Minibinder mutants against a carboxymuconolactone decarboxylase-like protein

A helical methionine, with a leucine beside it, offered a nonpolar patch in a site bordered by lysines and arginines. It belonged to the target, a carboxymuconolactone decarboxylase-like domain-containing protein from Pseudomonadota. Nothing was measured experimentally; all structures and binding outcomes were computed.

Target sequence: MTTLPAIRLKPLVWHPHLPPVELAEATDRQLQAMRVTPSAKKVSPYVRTLAHDPDSYVARTELFNAIMYVRDGLPRADRELGALAASTVNGCRYCAVVHARQHANLSQSDHVVSALMLDRPDALSSRDRAIYEFGQALSVTPSRAGPDHIAALKANGLSDIEIIDLIHAIAIFGWANRLMHPLGHSEPAISTREKP

Starting minibinder, 85 residues: DEEDDNLVLKFLLGFEDDKIFRRFVTRMRAMVRRLIREGYSTSSIRRAFLRFVERFVKKYDPDYDVEDDKVFLTSYFRRLAARLR

Backbone model:
């Protein structure tokens, strides 16, 4: 039995299993979909892997931005907490690290992520716990999200529109986690071995 | 508590080797305690703490940028400094 926490915080590197699109050889449609020129230098391997199907990548980018980066509605930190919950259930360690760090930065607090890393969900506020538990329940297959989860969100002040925002954030990472899992793998960026 | 704080710090910084992590904590605590006793301001000590973290971690991860961990490290520092006063 391992003692590693479900949420690790050190950033991971994601490595594709398929050769990613090389920008110097990319089609005009692939460059357009990624919104880059052939000379761009900082396009992630994940984006370049998805660009093999540029039409789906364009559609994904539009939807992703509408769900995760709109300024109105559910605060971005709450959307990231939902995405973190989805990523932990779906076993996407890379995504879980990203969403945990985004949540801490957006909220300017380490409280939520530290509590979850230490497996102490009881330390969360009622509101954060309602969001996290809903995200986990919605992400299992078949979904275990039900009326009690919705009632808990409403009791903690989420409006109907904010609940819809949360549902979409959780659902889009159900899709995104499943793309990342078979298309690549993640590992720590650098060994921490002591050198002589 | 301090053990919880150190466990979170260990996973934040990615130390897999307990000996390396314990050496890091021992040296870091000693430096912070010394600066407190020498009467430096809290903000001065926090900056020294962040510099120490960055220098130590860069020995193992040359691309490490302490600013990426600032929220967690600032929270850790505040709790550590309160315990050492």
């Amino acid at each position: 039995m391992t003692t590693l926490p479900a949420i690790r915080l050190k950033p991971l590197v994601w490595h594709p299993h398929l050769p990613p699109v090389e920008l110097a050889e990319a089609t005009d449609r692939q460059l357009q979909a990624m919104r880059v020129t052939p000379s761009a230098k900082k396009v992630s391997p994940y984006v370049r892997t998805l660009a093999h199907d540029p039409d789906s990548y364009v559609a994904r980018t539009e939807l992703f931005n509408a769900i995760m980066y709109v300024r109105d509605g559910l605060p971005r930190a709450d959307r990231e907490l939902g995405a973190l919950a989805a990523s932990t259930v779906n076993g996407c360690r890379y995504c879980a690290v990203v969403h945990a760090r985004q949540h801490a930065n957006l909220s300017q607090s380490d409280h939520v992520v530290s509590a979850l890393m230490l497996d102490r969900p009881d330390a969360l506020s009622s509101r954060d716990r309602a969001i996290y538990e809903f995200g986990q329940a919605l992400s299992v297959t078949p979904s275990r999200a039900g009326p009690d989860h919705i009632a808990a969100l409403k009791a903690n002040g989420l409006s109907d529109i904010e609940i819809i925002d949360l549902i979409h954030a959780i659902a889009i990472f159900g899709w995104a986690n499943r793309l990342m899992h078979p298309l690549g793998h993640s590992e720590p960026a650098i060994s921490t071995r002591e050198k002589p | 508590d301090e053990e919880d704080d150190n466990l979170v710090l260990k996973f934040l910084l990615g130390f897999e080797d307990d000996k390396i992590f314990r050496r890091f904590v021992t040296r870091m605590r000693a430096m912070v305690r010394r600066l407190i006793r020498e009467g430096y301001s809290t903000s001065s000590i926090r900056r020294a703490f962040l510099r120490f973290v960055e220098r130590f971690v860069k020995k193992y991860d040359p691309d490490y940028d302490v600013e990426d961990d600032k929220v967690f490290l600032t929270s850790y520092f505040r709790r550590l400094a309160a315990r050492l006063r």

The first mutant changed binder Tyr60 to Lys, Pro62 to Met, Asp69 to Glu and Val71 to Leu. Tyr60 had rested on target loop residues Thr192 to Glu194, and Pro62 had grazed target Ile190. In helix 4, Asp69 had paired with target Arg101, and Val71 had sat against target Ala104, Gln108 and Ser109. With these mutations, the binder was predicted to bind less avidly. It shifted, keeping the Arg101 salt bridge but losing Ser109 and several loop contacts, which may explain the decline.

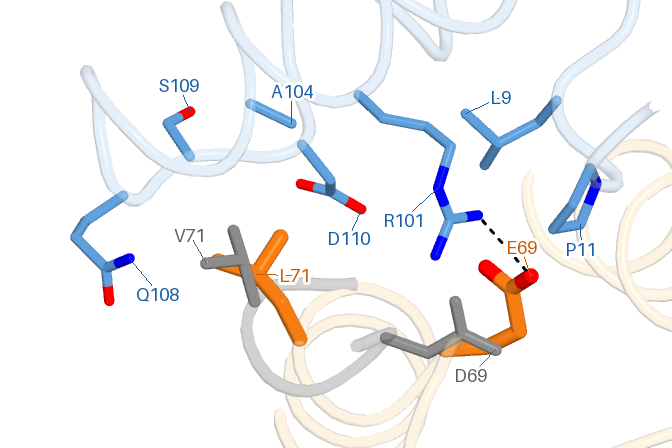
Val71 to Leu and Asp69 to Glu, with old side chains gray, new ones orange, and target residues including Arg101, Ala104 and Gln108 blue. In every panel, a dashed line is a polar contact in that particular model; only those that persist from model to model count as bonds in the text.

The starting design next received Phe15 to Leu, Arg23 to Lys, Tyr60 to Glu and Arg79 to Thr. Phe15 had brushed target Thr192 in the loop that Tyr60 touched, and the arginines had paired with target Glu194 and Asp110, respectively. The predicted affinity roughly equalled that of the start. Both salt bridges and most loop packing disappeared, suggesting that they contributed little.

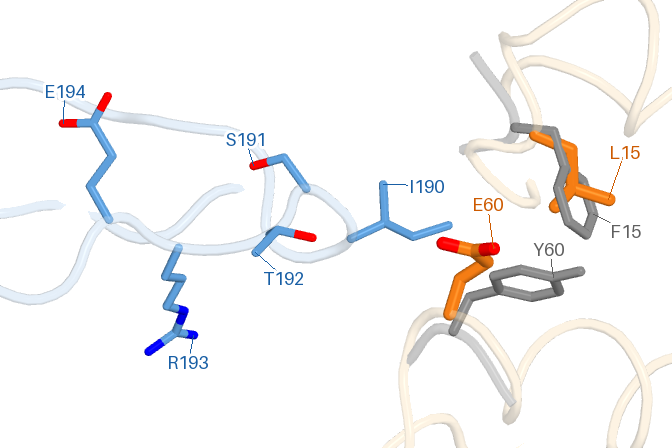
Tyr60 to Glu and Phe15 to Leu beside target Ile190 through Glu194.

Val71 to Asn alone replaced the side chain against target Ala104, Gln108 and Ser109. The modelled grip loosened greatly. No reliable pose emerged; a polar amide probably paid too much to shed water in this snug spot.

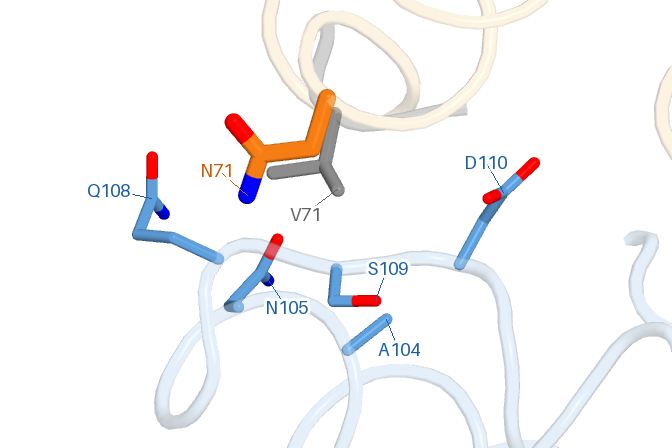
Val71 to Asn, overlaid on the earlier pose, near target Ala104, Gln108 and Ser109.

Phe11 to Glu, Val57 to Glu, Tyr60 to Asn and Phe72 to Ser came together. Phe11 had touched target Met117 and the Lys10 backbone, Val57 had grazed that lysine, and Tyr60 had met the target's Thr192 loop. Phe72 had nestled among target Leu9, Ala104, Asp110 and Val113. The combination was computed to be strongly affinity-reducing. The binder could not be placed confidently, plausibly because serine could not fill the space left by Phe72.

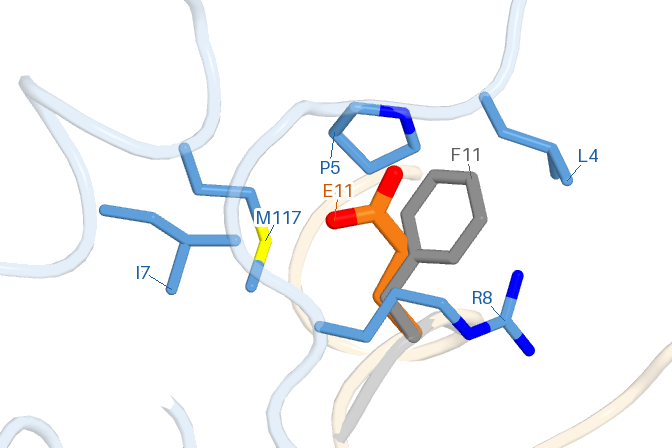
Phe11 to Glu, overlaid on the earlier pose, near target Arg8 and Met117.

Asp61 to Met altered a binder loop residue that had paired with target Lys10 and touched Ile190. The model estimated that binding hardly changed. Methionine lay against target Pro11, Ala189 and Ile190, perhaps trading the salt bridge for nonpolar contact of similar worth.

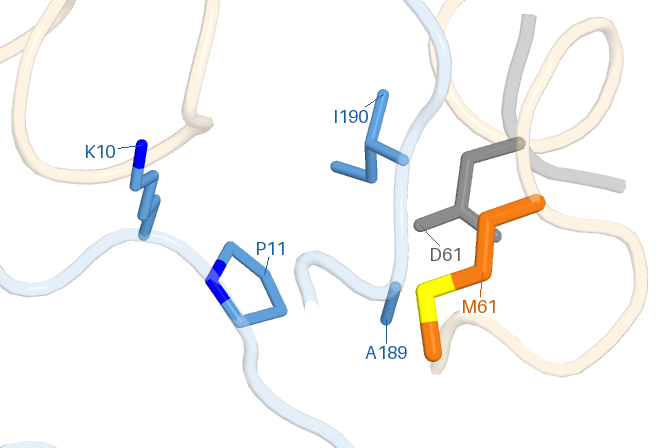
Asp61 to Met with target Lys10, Pro11, Ala189 and Ile190.

Another mutant combined Leu12 to Gln, Tyr60 to Gln, Phe72 to Ser and Arg79 to Asn. Leu12 and Phe72 had shared target Leu9, Tyr60 had met the target's Thr192 loop, and Arg79 had paired with target Asp110. This binder was expected to bind far less avidly. Its pose was uncertain. Since positions 60 and 79 had tolerated change, lost nonpolar packing at 12 and 72 seemed the likelier cause.

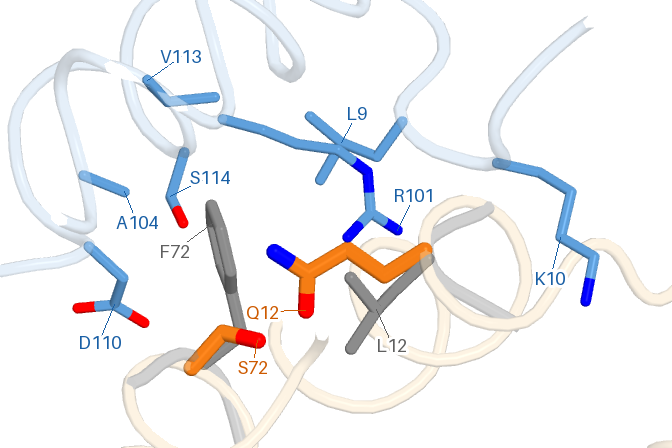
Phe72 to Ser and Leu12 to Gln, overlaid on the earlier pose, near target Leu9, Ala104 and Val113.

Phe11 to Asp, still on the starting design, replaced the helix 1 ring that leaned on target Met117. The predicted affinity exceeded that of the start, making this the best design so far. Aspartate kept the Met117 contact, formed a salt bridge with target Arg8 and hydrogen-bonded to the target backbone at Leu9 and Lys10. A short carboxylate apparently suited this basic loop and its available backbone amides. Binder Glu16 also paired with target Lys10.

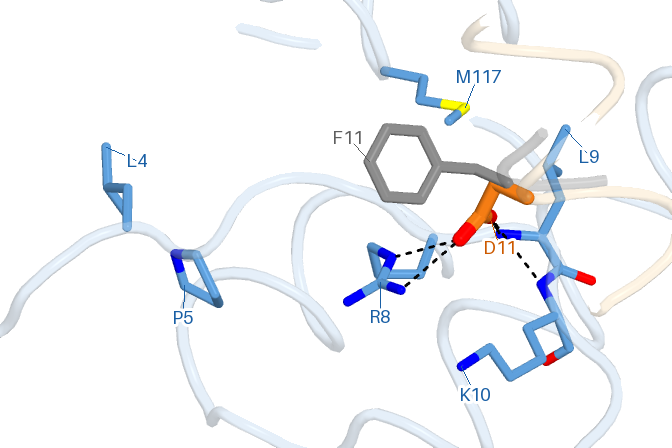
Phe11 to Asp with target Arg8, Leu9, Lys10 and Met117.

Onto the Asp11 design went Leu12 to Trp, Tyr60 to Leu, Val71 to Leu and Arg79 to Lys. The old residues had met, respectively, target Leu9, Ser191 (faintly), the Ala104 patch and Asp110. The computed grip neither tightened nor loosened appreciably. Trp12 reached target Arg101 and Ala104, possibly offsetting thinner contacts at binder positions 71 and 79.

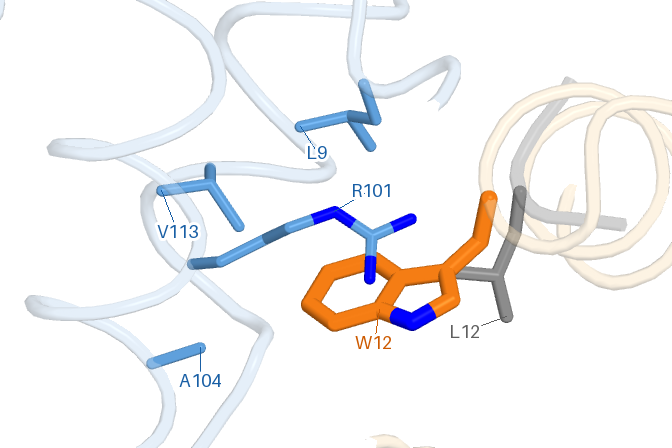
Leu12 to Trp with target Leu9, Arg101, Ala104 and Val113.

Pro62 to Ile changed a binder loop residue with no lasting target contact. It was predicted to be about affinity-neutral. Isoleucine found no partner either, which probably explained the indifference.

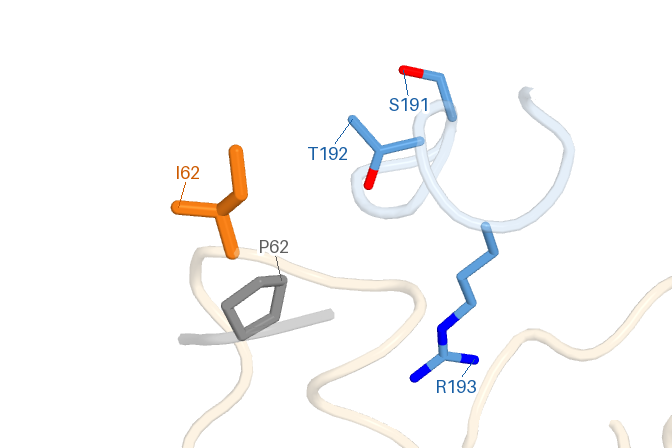
Pro62 to Ile near target Ser191, Thr192 and Arg193.

Val71 to Tyr put a ring where valine had met target Ala104, Gln108 and Ser109. The model estimated that it sharply diminished binding. Tyrosine touched target Asn105 and hydrogen-bonded to Gln108 but left Ala104 and Ser109, while binder Ser75 lost target Asp110. The ring was probably too bulky for helix 4 to sit closely.

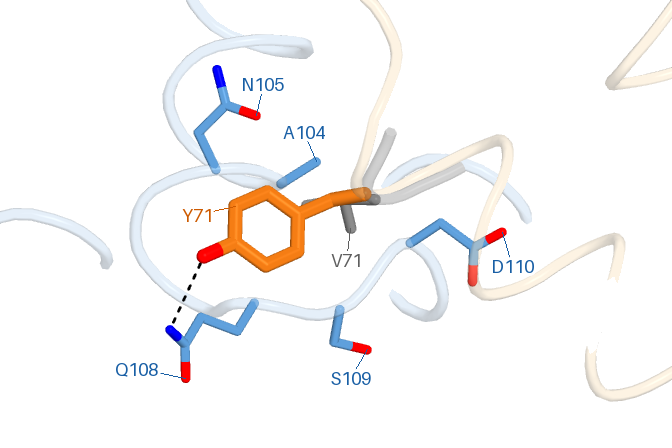
Val71 to Tyr with target Ala104, Asn105, Gln108 and Ser109.

Gly14 to Ser, Asp61 to Gln, Val71 to Leu and Phe72 to Ile followed. Gly14 had skimmed target Lys10, Asp61 by now had no steady partner, and Val71 and Phe72 had shared target Ala104. With these mutations, far less avid binding was predicted. No dependable pose was found. Leu71 had been tolerated once, so suspicion fell on the missing ring at 72, though nothing isolated it.

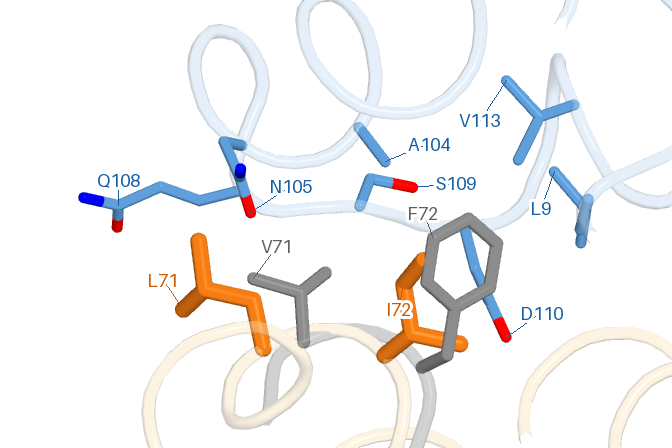
Phe72 to Ile and Val71 to Leu with target Leu9, Ala104, Gln108 and Val113.

The next mutant carried Leu12 to Ile, Tyr60 to Phe, Asp61 to Met and Phe72 to Tyr. Leu12 had touched target Leu9, Tyr60 and Asp61 little or nothing, and Phe72 the pocket between target Leu9 and Val113. Its computed affinity trailed far behind that of the Asp11 design. Ile12 kept Leu9 and Met61 reached target Ala189 and Ile190, but Tyr72 lost Val113. The added hydroxyl may have fitted poorly in that largely nonpolar pocket.

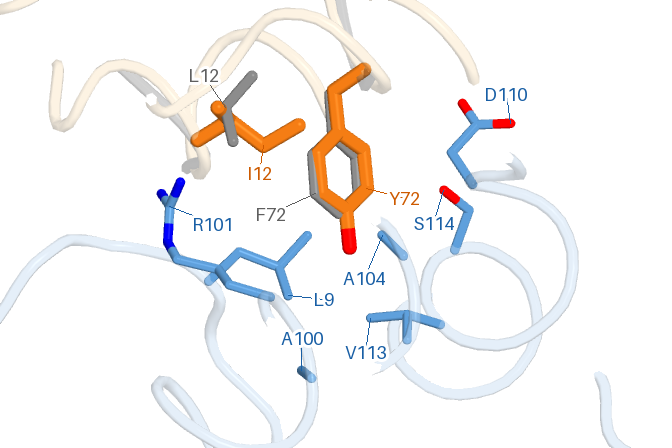
Phe72 to Tyr and Leu12 to Ile with target Leu9, Ala104, Asp110 and Val113.

Asp68 to Tyr replaced a helix 4 residue that had only brushed target Arg101. The predicted grip tightened, and this became the best design so far. Tyrosine lay against Arg101, probably giving the arginine a broad aromatic surface to rest on, and binder Tyr60 gained contact with target Ile190.

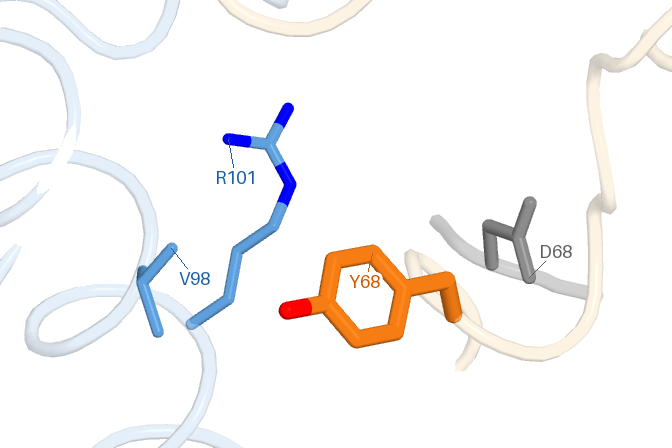
Asp68 to Tyr with target Val98 and Arg101.

That design received Leu7 to Val, Asp11 to Leu, Leu12 to Val and Phe72 to Trp. Leu7 had touched target Leu118, Asp11 the target's Arg8 loop, and both Leu12 and Phe72 target Leu9 and Arg101. The set was modelled as affinity-reducing. The binder shifted, and although Trp72 hydrogen-bonded to target Ser114, Leu11 could not reproduce the carboxylate's polar bonds, a likely part of the cost.

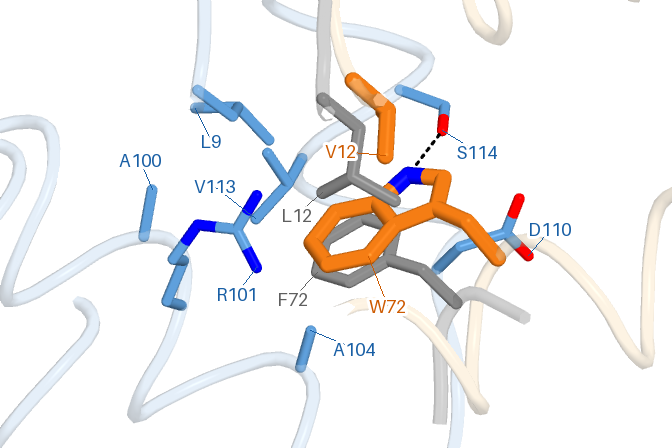
Phe72 to Trp and Leu12 to Val with target Leu9, Val113 and Ser114.

Leu12 to Val was then combined with Thr26 to Arg, Tyr64 to Phe and Ser75 to Gln. Leu12 had contacted target Leu9 and Arg101, Ser75 target Asp110, and the others nothing steadily. The model estimated essentially unchanged binding. Val12 and Gln75 kept those partners, suggesting that a smaller nonpolar residue sufficed at 12.

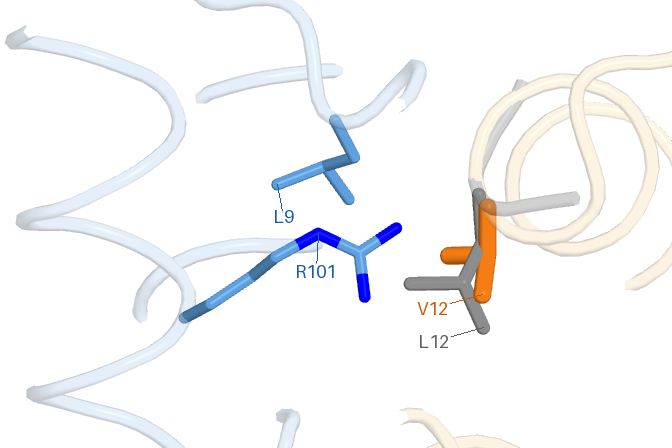
Leu12 to Val with target Leu9 and Arg101.

Asp11 to Phe restored the starting residue where aspartate had bonded to target Arg8, Leu9 and Lys10. With it, the binder was expected to bind much less avidly. The pose moved and the ring touched only target Met117, supporting the inference that polar bonds to this loop anchored helix 1.

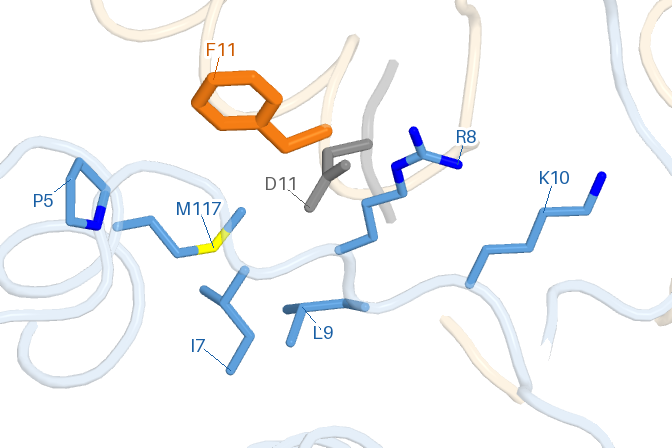
Asp11 to Phe with target Arg8, Leu9, Lys10 and Met117.

Leu12 to Val, Val53 to Ser, Tyr68 to Asp and Ser75 to Ala were made together. Leu12 had met target Leu9 and Arg101, Tyr68 that same arginine, and Ser75 target Asp110; Val53 had no steady target partner. The predicted affinity exceeded that of the best design so far, and the mutations were kept. Val12 and Ala75 preserved their contacts, while Asp68 scarcely reached Arg101 and binder Asp11 lost its packing against target Arg8. The contacts did not explain the gain. Alanine may have steadied helix 4, but no single mutation could be credited.

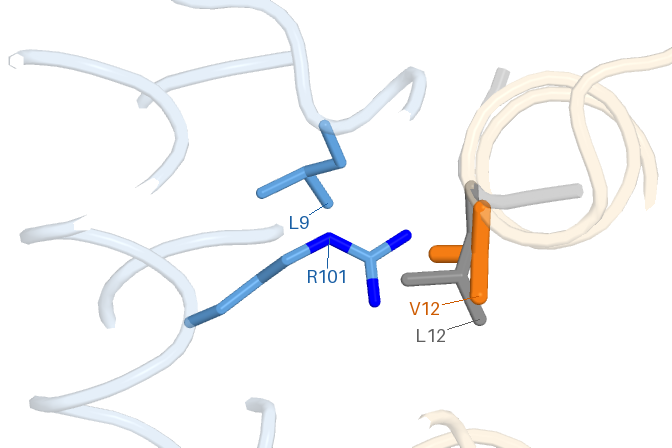
Leu12 to Val beside target Leu9 and Arg101.

This mutant was the best overall, with far better predicted binding than the start. Its net mutations were Phe11 to Asp, Leu12 to Val, Val53 to Ser and Ser75 to Ala.

Final sequence: DEEDDNLVLKDVLGFEDDKIFRRFVTRMRAMVRRLIREGYSTSSIRRAFLRFSERFVKKYDPDYDVEDDKVFLTAYFRRLAARLR

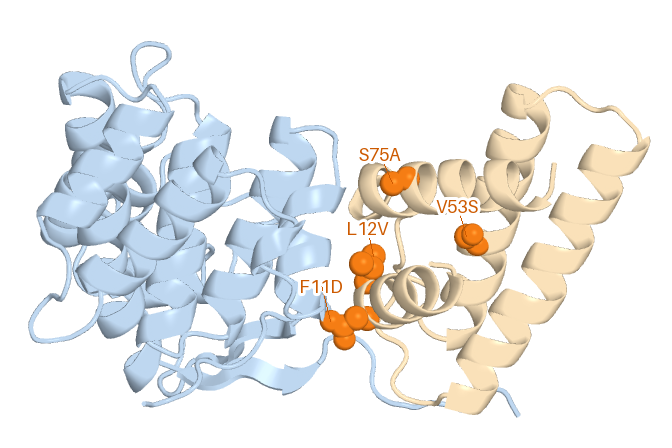
The final complex, with the target pale blue, the binder pale orange and side chains that differ from the start as orange spheres.

The predictions favored an interface carried by binder helices 1 and 4. In helix 1, they preferred aspartate to phenylalanine at 11, bonded to the target backbone at Leu9 and Lys10, and accepted nonpolar residues of several sizes at 12. Binder Leu7 and Val8 covered the target's Met117 and Leu118 patch, though neither was tested alone.

In helix 4, they favored compact, nonpolar valine at 71, where asparagine and tyrosine were very costly, and phenylalanine at 72. Every mutant replacing Phe72 fared worse, although each carried other mutations. Tyrosine at 68 helped on its own but was not required, and small alanine fitted at 75. Positions 60 to 62 and the salt bridges from binder Arg23 and Arg79 appeared more forgiving. What the predictions mainly argued against was losing the carboxylate at 11, adding polarity or much bulk at 71, and disturbing the ring at 72.